The target is EYN54_08210, a UPF0250 protein from Methylococcales, and the binder is a nanobody of 121 residues.

Target sequence: MTEHTSLLDFPCSFALKVVGHSSPTLKDTVLTIIQNHVAEIDKSTVKSRPSKNGKYTALTVTIVATSQVQLDAIYHDLTDCDAIVMAL

Starting nanobody: QVQLQESGGGVVGPGGSLRLACAFSGRNFNIKQAAWFRQTPGEERDFVAAINFTTGRTSYGDFVEGRFTITRDNAKNTVNLQMNFLKPEDTADYYCAALDPTELGTWKSYWGQGTQVTVSS

The two are predicted to dock like this:
Amino acid sequence: MTEHTSLLDFPCSFALKVVGHSSPTLKDTVLTIIQNHVAEIDKSTVKSRPSKNGKYTALTVTIVATSQVQLDAIYHDLTDCDAIVMAL
Amino acid sequence: QVQLQESGGGVVGPGGSLRLACAFSGRNFNIKQAAWFRQTPGEERDFVAAINFTTGRTSYGDFVEGRFTITRDNAKNTVNLQMNFLKPEDTADYYCAALDPTELGTWKSYWGQGTQVTVSS
Repeated sequence: MTEHTSLLDFPCSFALKVVGHSSPTLKDTVLTIIQNHVAEIDKSTVKSRPSKNGKYTALTVTIVATSQVQLDAIYHDLTDCDAIVMAL
Repeated sequence: QVQLQESGGGVVGPGGSLRLACAFSGRNFNIKQAAWFRQTPGEERDFVAAINFTTGRTSYGDFVEGRFTITRDNAKNTVNLQMNFLKPEDTADYYCAALDPTELGTWKSYWGQGTQVTVSS
């Protein structure tokens, strides 16, 4: 395989941190994007922290990552989403 | 790999201005997004500003209220935060962050070490 770009040993637990515009739909929007690339997400493990004034929300979504290609695709789609300010 | 180094922090009176810079250095990097965050002791980092290098889109934290401006300087490989009309509540450590897919196909986020901004009379 030509995937030589990751220090991660797959499969592994990986925490995606996403900052987005606060709304009733942000969590579902983020999860929908991630679920396009991940078979199962345990929603009970999703952590949410609003900013001090509530304009932004930080979400932590923990997944079992299976490849660097998978992670790259997730980050690409998160970065393209207008509701998302930054994925880390 | 890329390294981020913040500079420009210091002590200033209320209503003053500071200009923070985040310098990128290293090899084989292509930054796609950059942002500034700030942190006070015992708290998580709060979003301050972001810039998308592809689209030029900028976003600002709710407390910024038009006082800060994020800009990119390609010639200097920096992302800058111009901070005007500073208030005591802006006192914090300011961190830059970047999203850089390496030539090896890895999307990585990077953080700097922080620069302290203190607004006091």

The site spans strands carrying the target's hydrophobic V19, Y56, V85, M86 and L88, a helix running through Q68, D72, Y75, H76 and T79, and nearby loops. The nanobody meets it with its framework and all three binding loops, CDR1 to CDR3. Residues are numbered sequentially along each chain, not by an antibody scheme. All structures and outcomes here come from a prediction model, and real binding may differ.

## A35L

What happens when A35, in the nanobody's CDR1, grows into leucine? A35L is a poorer predicted binder than the starting design. The alanine's methyl group packs against the target's M86, whereas with leucine the model finds no reliable pose. Leucine suits methionine chemically, so the likely problem is a lack of room.

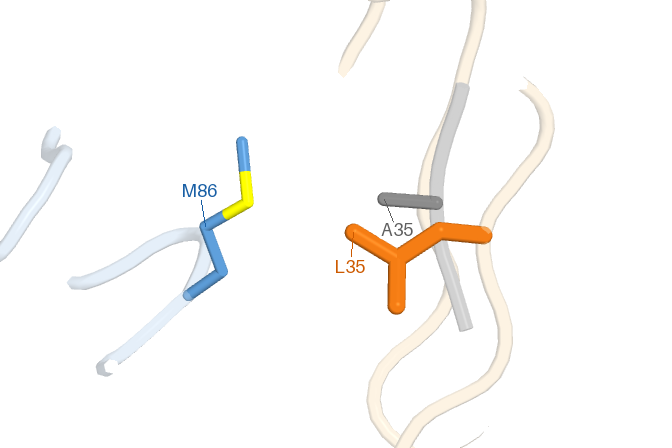
A35L beside the target's M86, with the old side chain gray, the new one orange and target residues blue. In every panel, a dashed line is a polar contact in that particular model; the description keeps to bonds found in a majority of the models.

## T106V

Does swapping a hydroxyl for a methyl matter in CDR3? T106V gives a better predicted binder and becomes the current lead. Threonine and valine have nearly the same shape, and both rest against the target's Q68. The contacts don't explain the gain, though valine may be easier to bury because it has no hydroxyl needing a partner.

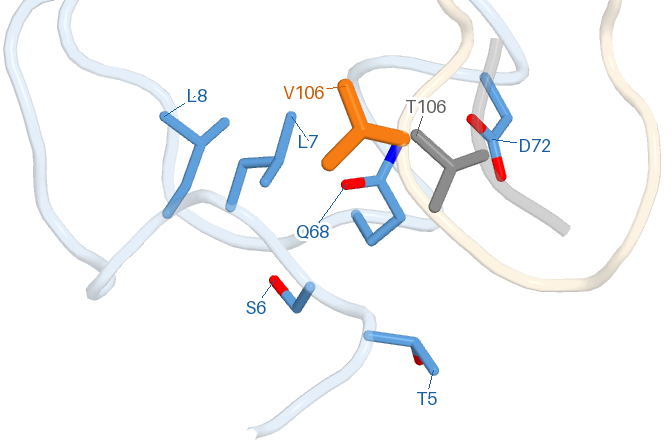
T106V with the target's Q68, D72 and T5 to L8.

## Q33T and A35M

How does CDR1 take Q33T together with A35M? The result is a far poorer predicted binder than the current lead, with no dependable pose. In the lead, Q33 hydrogen bonds to the backbone of the target's V85, and both Q33 and A35 lie against M86. Threonine may be too short for that bond and methionine too long for the space, but their effects can't be separated.

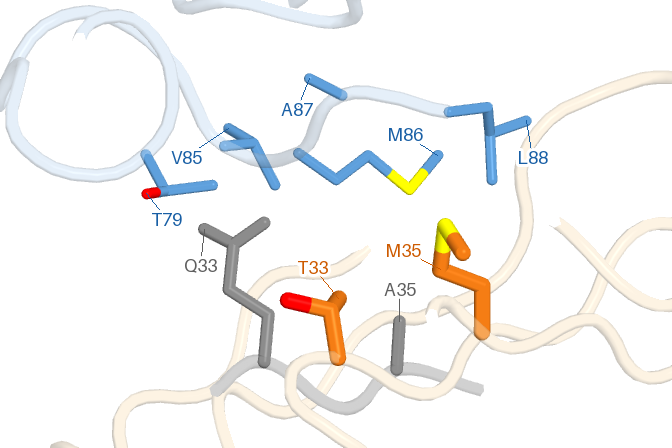
Q33T and A35M with the target's T79 and V85 to L88.

## N52R

What does the longer reach of N52R do in CDR2? This design is about as good a predicted binder as the current lead, which stays. Asparagine only grazes the target's T79, while arginine hydrogen bonds to the backbone of T79, C81 and I84. Arginine is a natural partner for carbonyls at the end of a helix, but the cost of fixing its flexible chain may offset the new bonds.

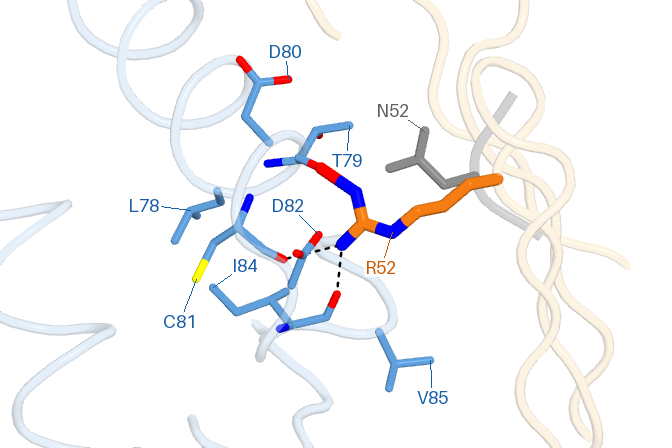
N52R with the target's L78 to D82, I84 and V85.

## A35Y

How does an aromatic ring fare in CDR1? A35Y makes a poorer predicted binder. Alanine's contact with the target's M86 gives way to a complex the model can't place with confidence. Rings often pair well with methionine, so this result, like the earlier ones at position 35, suggests a tight space.

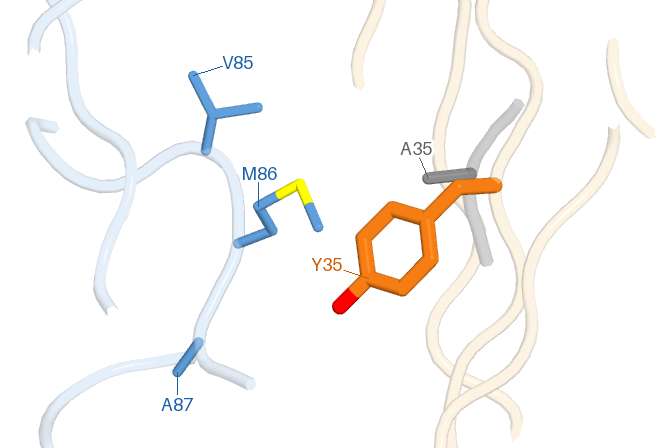
A35Y with the target's V85, M86 and A87.

## L99F

What if L99 in CDR3 becomes phenylalanine? L99F is a much poorer predicted binder than the current lead. Leucine sits lightly against the target's Y75, T79, M86 and A87, and no convincing pose emerges with the ring in its place. Light contact evidently need not mean spare room, and a rigid ring may crowd this spot between helix and strand.

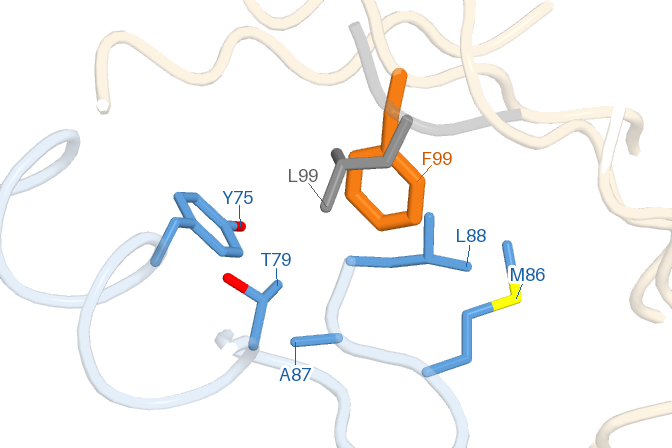
L99F with the target's Y75, T79 and M86 to L88.

## V106H and W107L

What comes of changing two CDR3 neighbors, with V106H and W107L? The design is neither a better nor a poorer predicted binder, so the current lead stands. Histidine gives up valine's contact with the target's Q68. Tryptophan covers the target's D72, Y75, H76 and T79, while leucine merely brushes Q68, D72 and Y75.

Elsewhere, the nanobody's R45 gains a backbone hydrogen bond to the target's R49, and its L99 settles against the target's T79. These gains may make up for the losses.

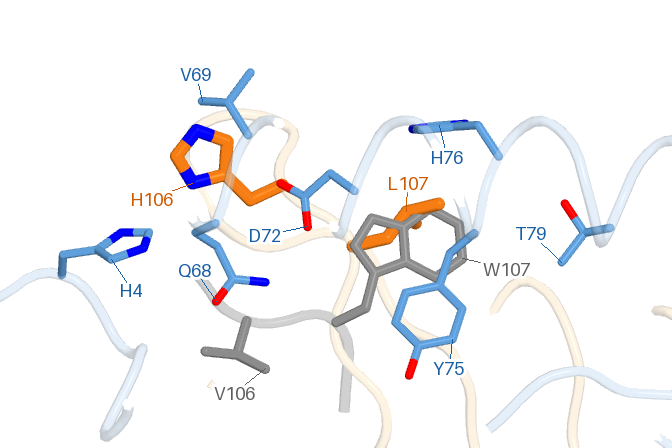
V106H and W107L with the target's H4, Q68, V69, D72, Y75, H76 and T79.

## K108W

How does K108W, further along CDR3, compare? It is a poorer predicted binder than the current lead. Lysine only skims the target's L7, and although tryptophan offers more hydrophobic surface, the resulting pose is uncertain. Either the added bulk or the lost charge could be responsible.

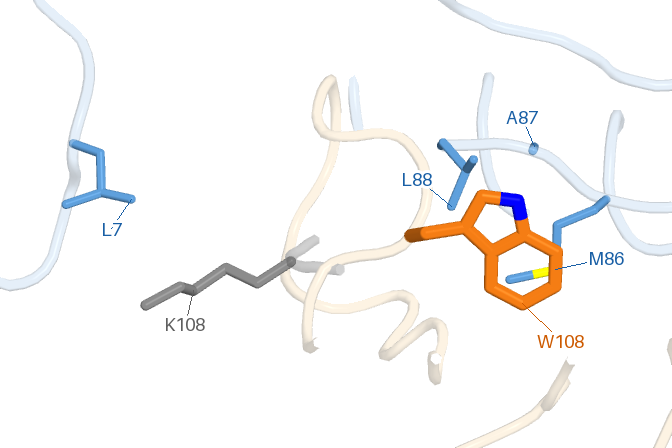
K108W laid onto the earlier design's pose, with the target's L7, M86, A87 and L88.

## K32V and N52R

What happens when K32V in CDR1 joins N52R in CDR2? Together they make a far better predicted binder, and both carry forward in the current lead. Where asparagine hardly reaches the target's T79, arginine hydrogen bonds to the backbone of T79 and I84. Neither lysine nor valine at position 32 holds a contact with the target.

Since N52R alone changes little, K32V makes the difference, though it may need the arginine to do so. The contacts don't show why. Valine might steady the strand leading to the nanobody's Q33 and A35.

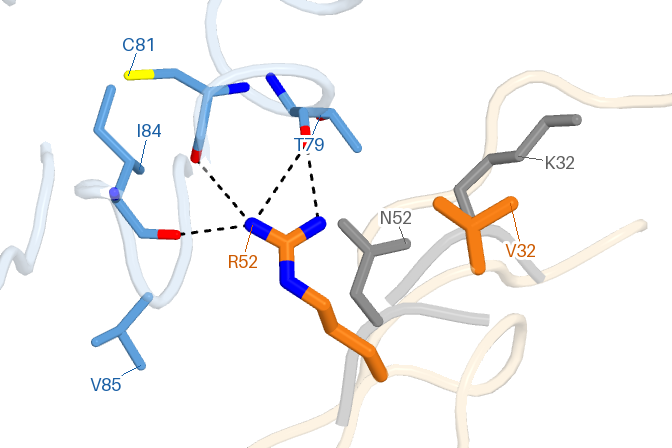
K32V and N52R with the target's T79, C81, I84 and V85.

## W107Y

How does one aromatic compare with another in CDR3? W107Y is a far poorer predicted binder. In the current lead, W107 makes backbone hydrogen bonds to the target's Q68 and D72 and lies across D72, Y75, H76 and T79. Tyrosine keeps only the packing on D72 and Y75, so its smaller ring seems to cover too little of the helix in this design.

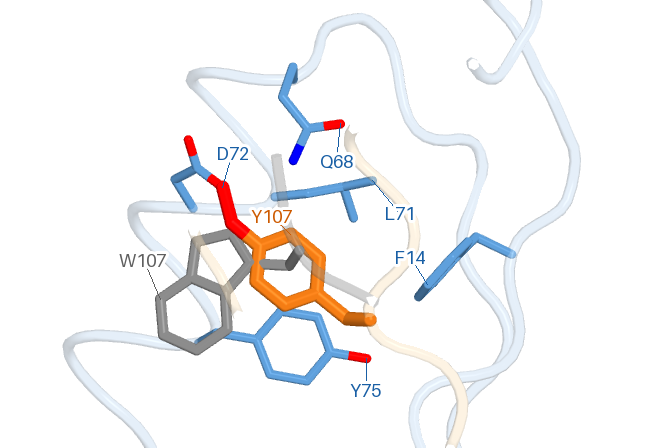
W107Y, with the old binder laid onto the new pose, beside the target's F14, Q68, L71, D72 and Y75.

## W107N

What about a small polar side chain there? W107N also yields a much poorer predicted binder. Asparagine keeps none of tryptophan's hold on the helix, and the rest of CDR3 changes partners. The nanobody's A97 and V106 lose the target's L88 and Q68, respectively. Its L99 picks up the target's A87, P101 meets H76, and E103 makes a backbone hydrogen bond to Q68, apparently without repaying the loss.

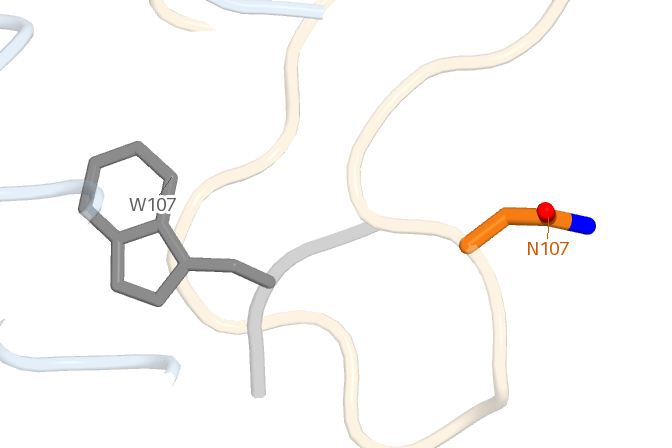
W107N, with the old binder laid onto the new pose and no target residue close enough to draw.

## N28G and W107Y

What is the effect of pairing N28G in CDR1 with W107Y? This is a far poorer predicted binder than the current lead. Position 28 makes no lasting target contact before or after. Tyrosine retains the backbone hydrogen bond to the target's D72 and packs on D72, Y75 and H76, but misses Q68 and T79. The extra flexibility of glycine brings no rescue.

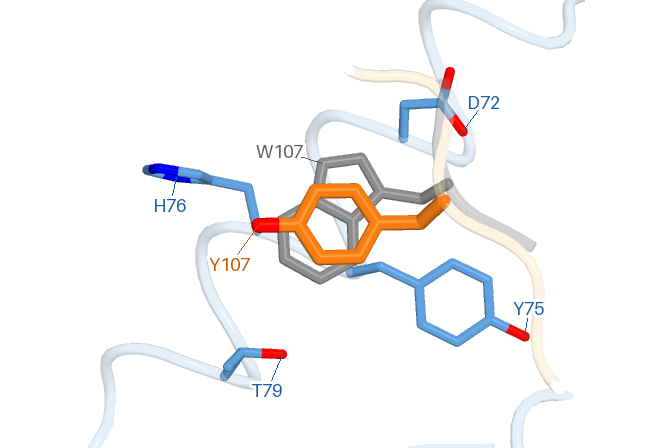
W107Y in the N28G design, with the target's D72, Y75, H76 and T79.

## T54D and W107Y

And with T54D in CDR2 alongside W107Y? Once more the design is a much poorer predicted binder. Position 54 stays clear of the target, and tyrosine makes the same contacts as in the previous design. The nanobody's V106 gains the target's D72, but R52 loses its bond to the target's I84 and L99 loses the target's Y75. W107Y is costly enough alone that the aspartate's role is unclear.

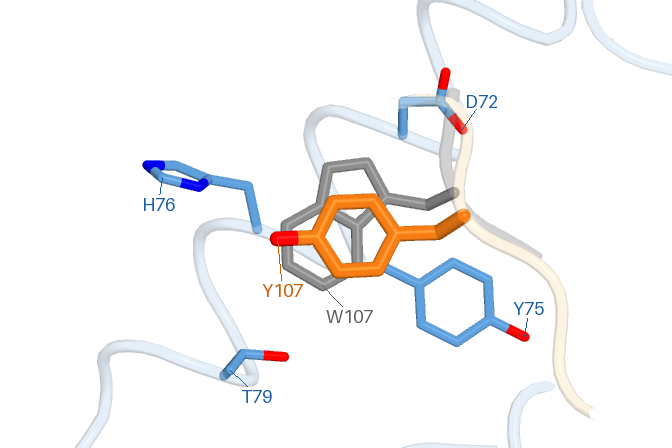
W107Y in the T54D design, with the target's D72, Y75, H76 and T79.

## L99Q

How does a polar residue fare at position 99 in CDR3? L99Q gives a far poorer predicted binder. The current lead's leucine packs against the target's Y75, while glutamine only grazes Y75, T79, M86 and A87. The nanobody's G105 gains a backbone hydrogen bond to the target's Q68, but W107 loses its own, along with its packing on D72. The nanobody's A97 also leaves the target's L88. Taken with L99F, this suggests that the spot needs both leucine's shape and its nonpolar character.

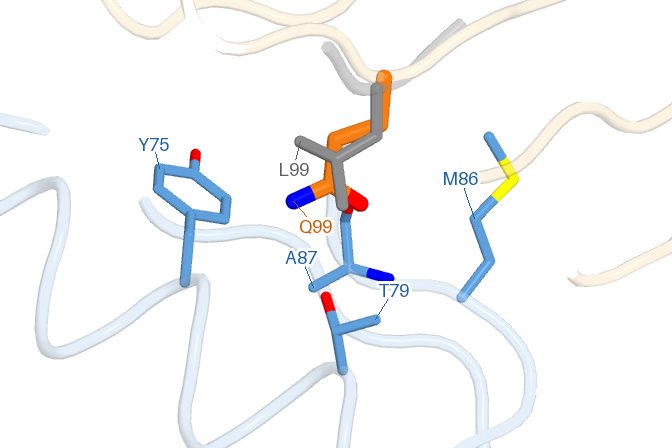
L99Q with the target's Y75, T79, M86 and A87.

## A34S and G105N

What do A34S in CDR1 and G105N in CDR3 do together? They produce a much poorer predicted binder. Before and after, position 34 only brushes the target's M86 and position 105 its D72, so the contacts offer no explanation. Serine may disturb the nanobody's core, or CDR3 may need glycine's backbone freedom, but neither edit is tested alone.

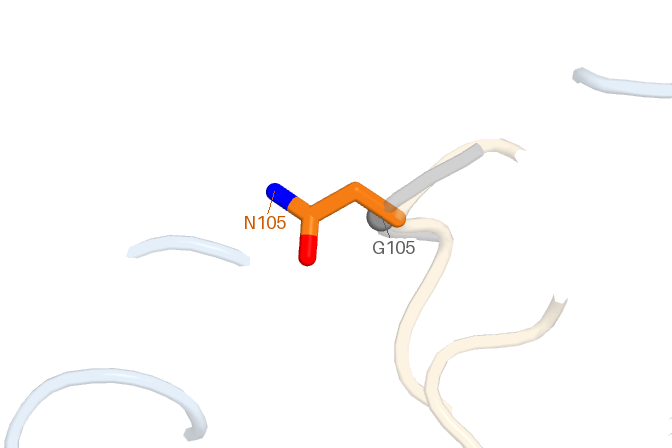
G105N, with no target residue close enough to draw.

## T102S

Does removing a methyl group from CDR3 matter? T102S is a better predicted binder and takes over as the current lead. Neither threonine nor serine keeps a contact with the target. Any benefit is probably indirect, perhaps because unbranched serine lets the loop settle more easily.

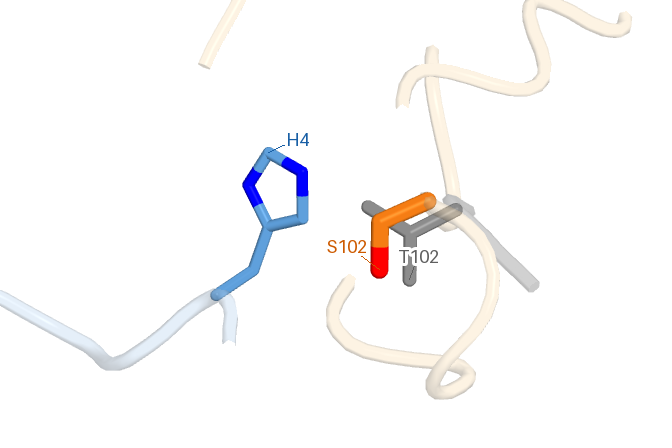
T102S near the target's H4.

## N30T and P101R

What follows from N30T in CDR1 with P101R in CDR3? The design is an equally good predicted binder, more or less, and the current lead is kept. Neither position engages the target before or after, which may be why both edits are tolerated. The nanobody's R52 adds a hydrogen bond to the backbone of the target's C81, with no evident benefit.

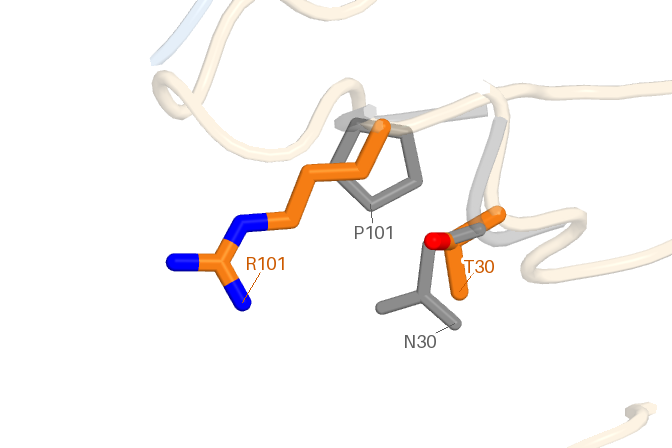
N30T and P101R, with no target residue close enough to draw.

## The best design and what the target wants

The best design carries K32V, N52R, T102S and T106V. It is a far better predicted binder than the start, and its interface is modelled with confidence.

Final nanobody: QVQLQESGGGVVGPGGSLRLACAFSGRNFNIVQAAWFRQTPGEERDFVAAIRFTTGRTSYGDFVEGRFTITRDNAKNTVNLQMNFLKPEDTADYYCAALDPSELGVWKSYWGQGTQVTVSS

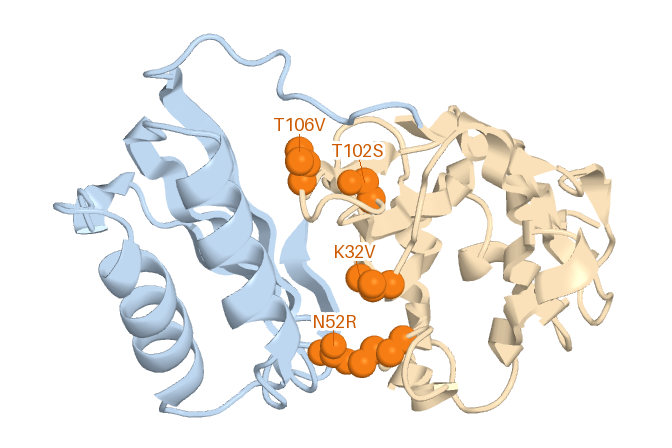
The final complex, with the target pale blue, the binder pale orange and side chains that differ from the start as orange spheres.

On the target's strands, the predictions favor a close hydrophobic fit. The nanobody's F37 and F47 cover the target's V19, with F47 also on Y56 and V85, while its F37, A97, S109 and W111 gather around the target's L88. Polar contacts border this patch. The nanobody's E44 and D46 pair with the target's R49, its R57 with the target's D82, and its D62 with the target's loop from S51 to K55. These positions are never edited, so their support comes from the modelled structure alone.

Beside the target's M86, the predictions favor alanine at nanobody position 35, with Q33 reaching the target's V85 backbone. On the helix they favor leucine at 99, valine at 106 and tryptophan at 107, although histidine at 106 with leucine at 107 holds level in an earlier lead. Arginine at 52 bonds to the target's backbone and pays off in the company of valine at 32. That valine and the serine at 102 show that residues without steady target contacts can matter too.

The predictions argue against bulk at nanobody position 35, phenylalanine or glutamine at 99, tyrosine or asparagine at 107, tryptophan at 108, and A34S combined with G105N.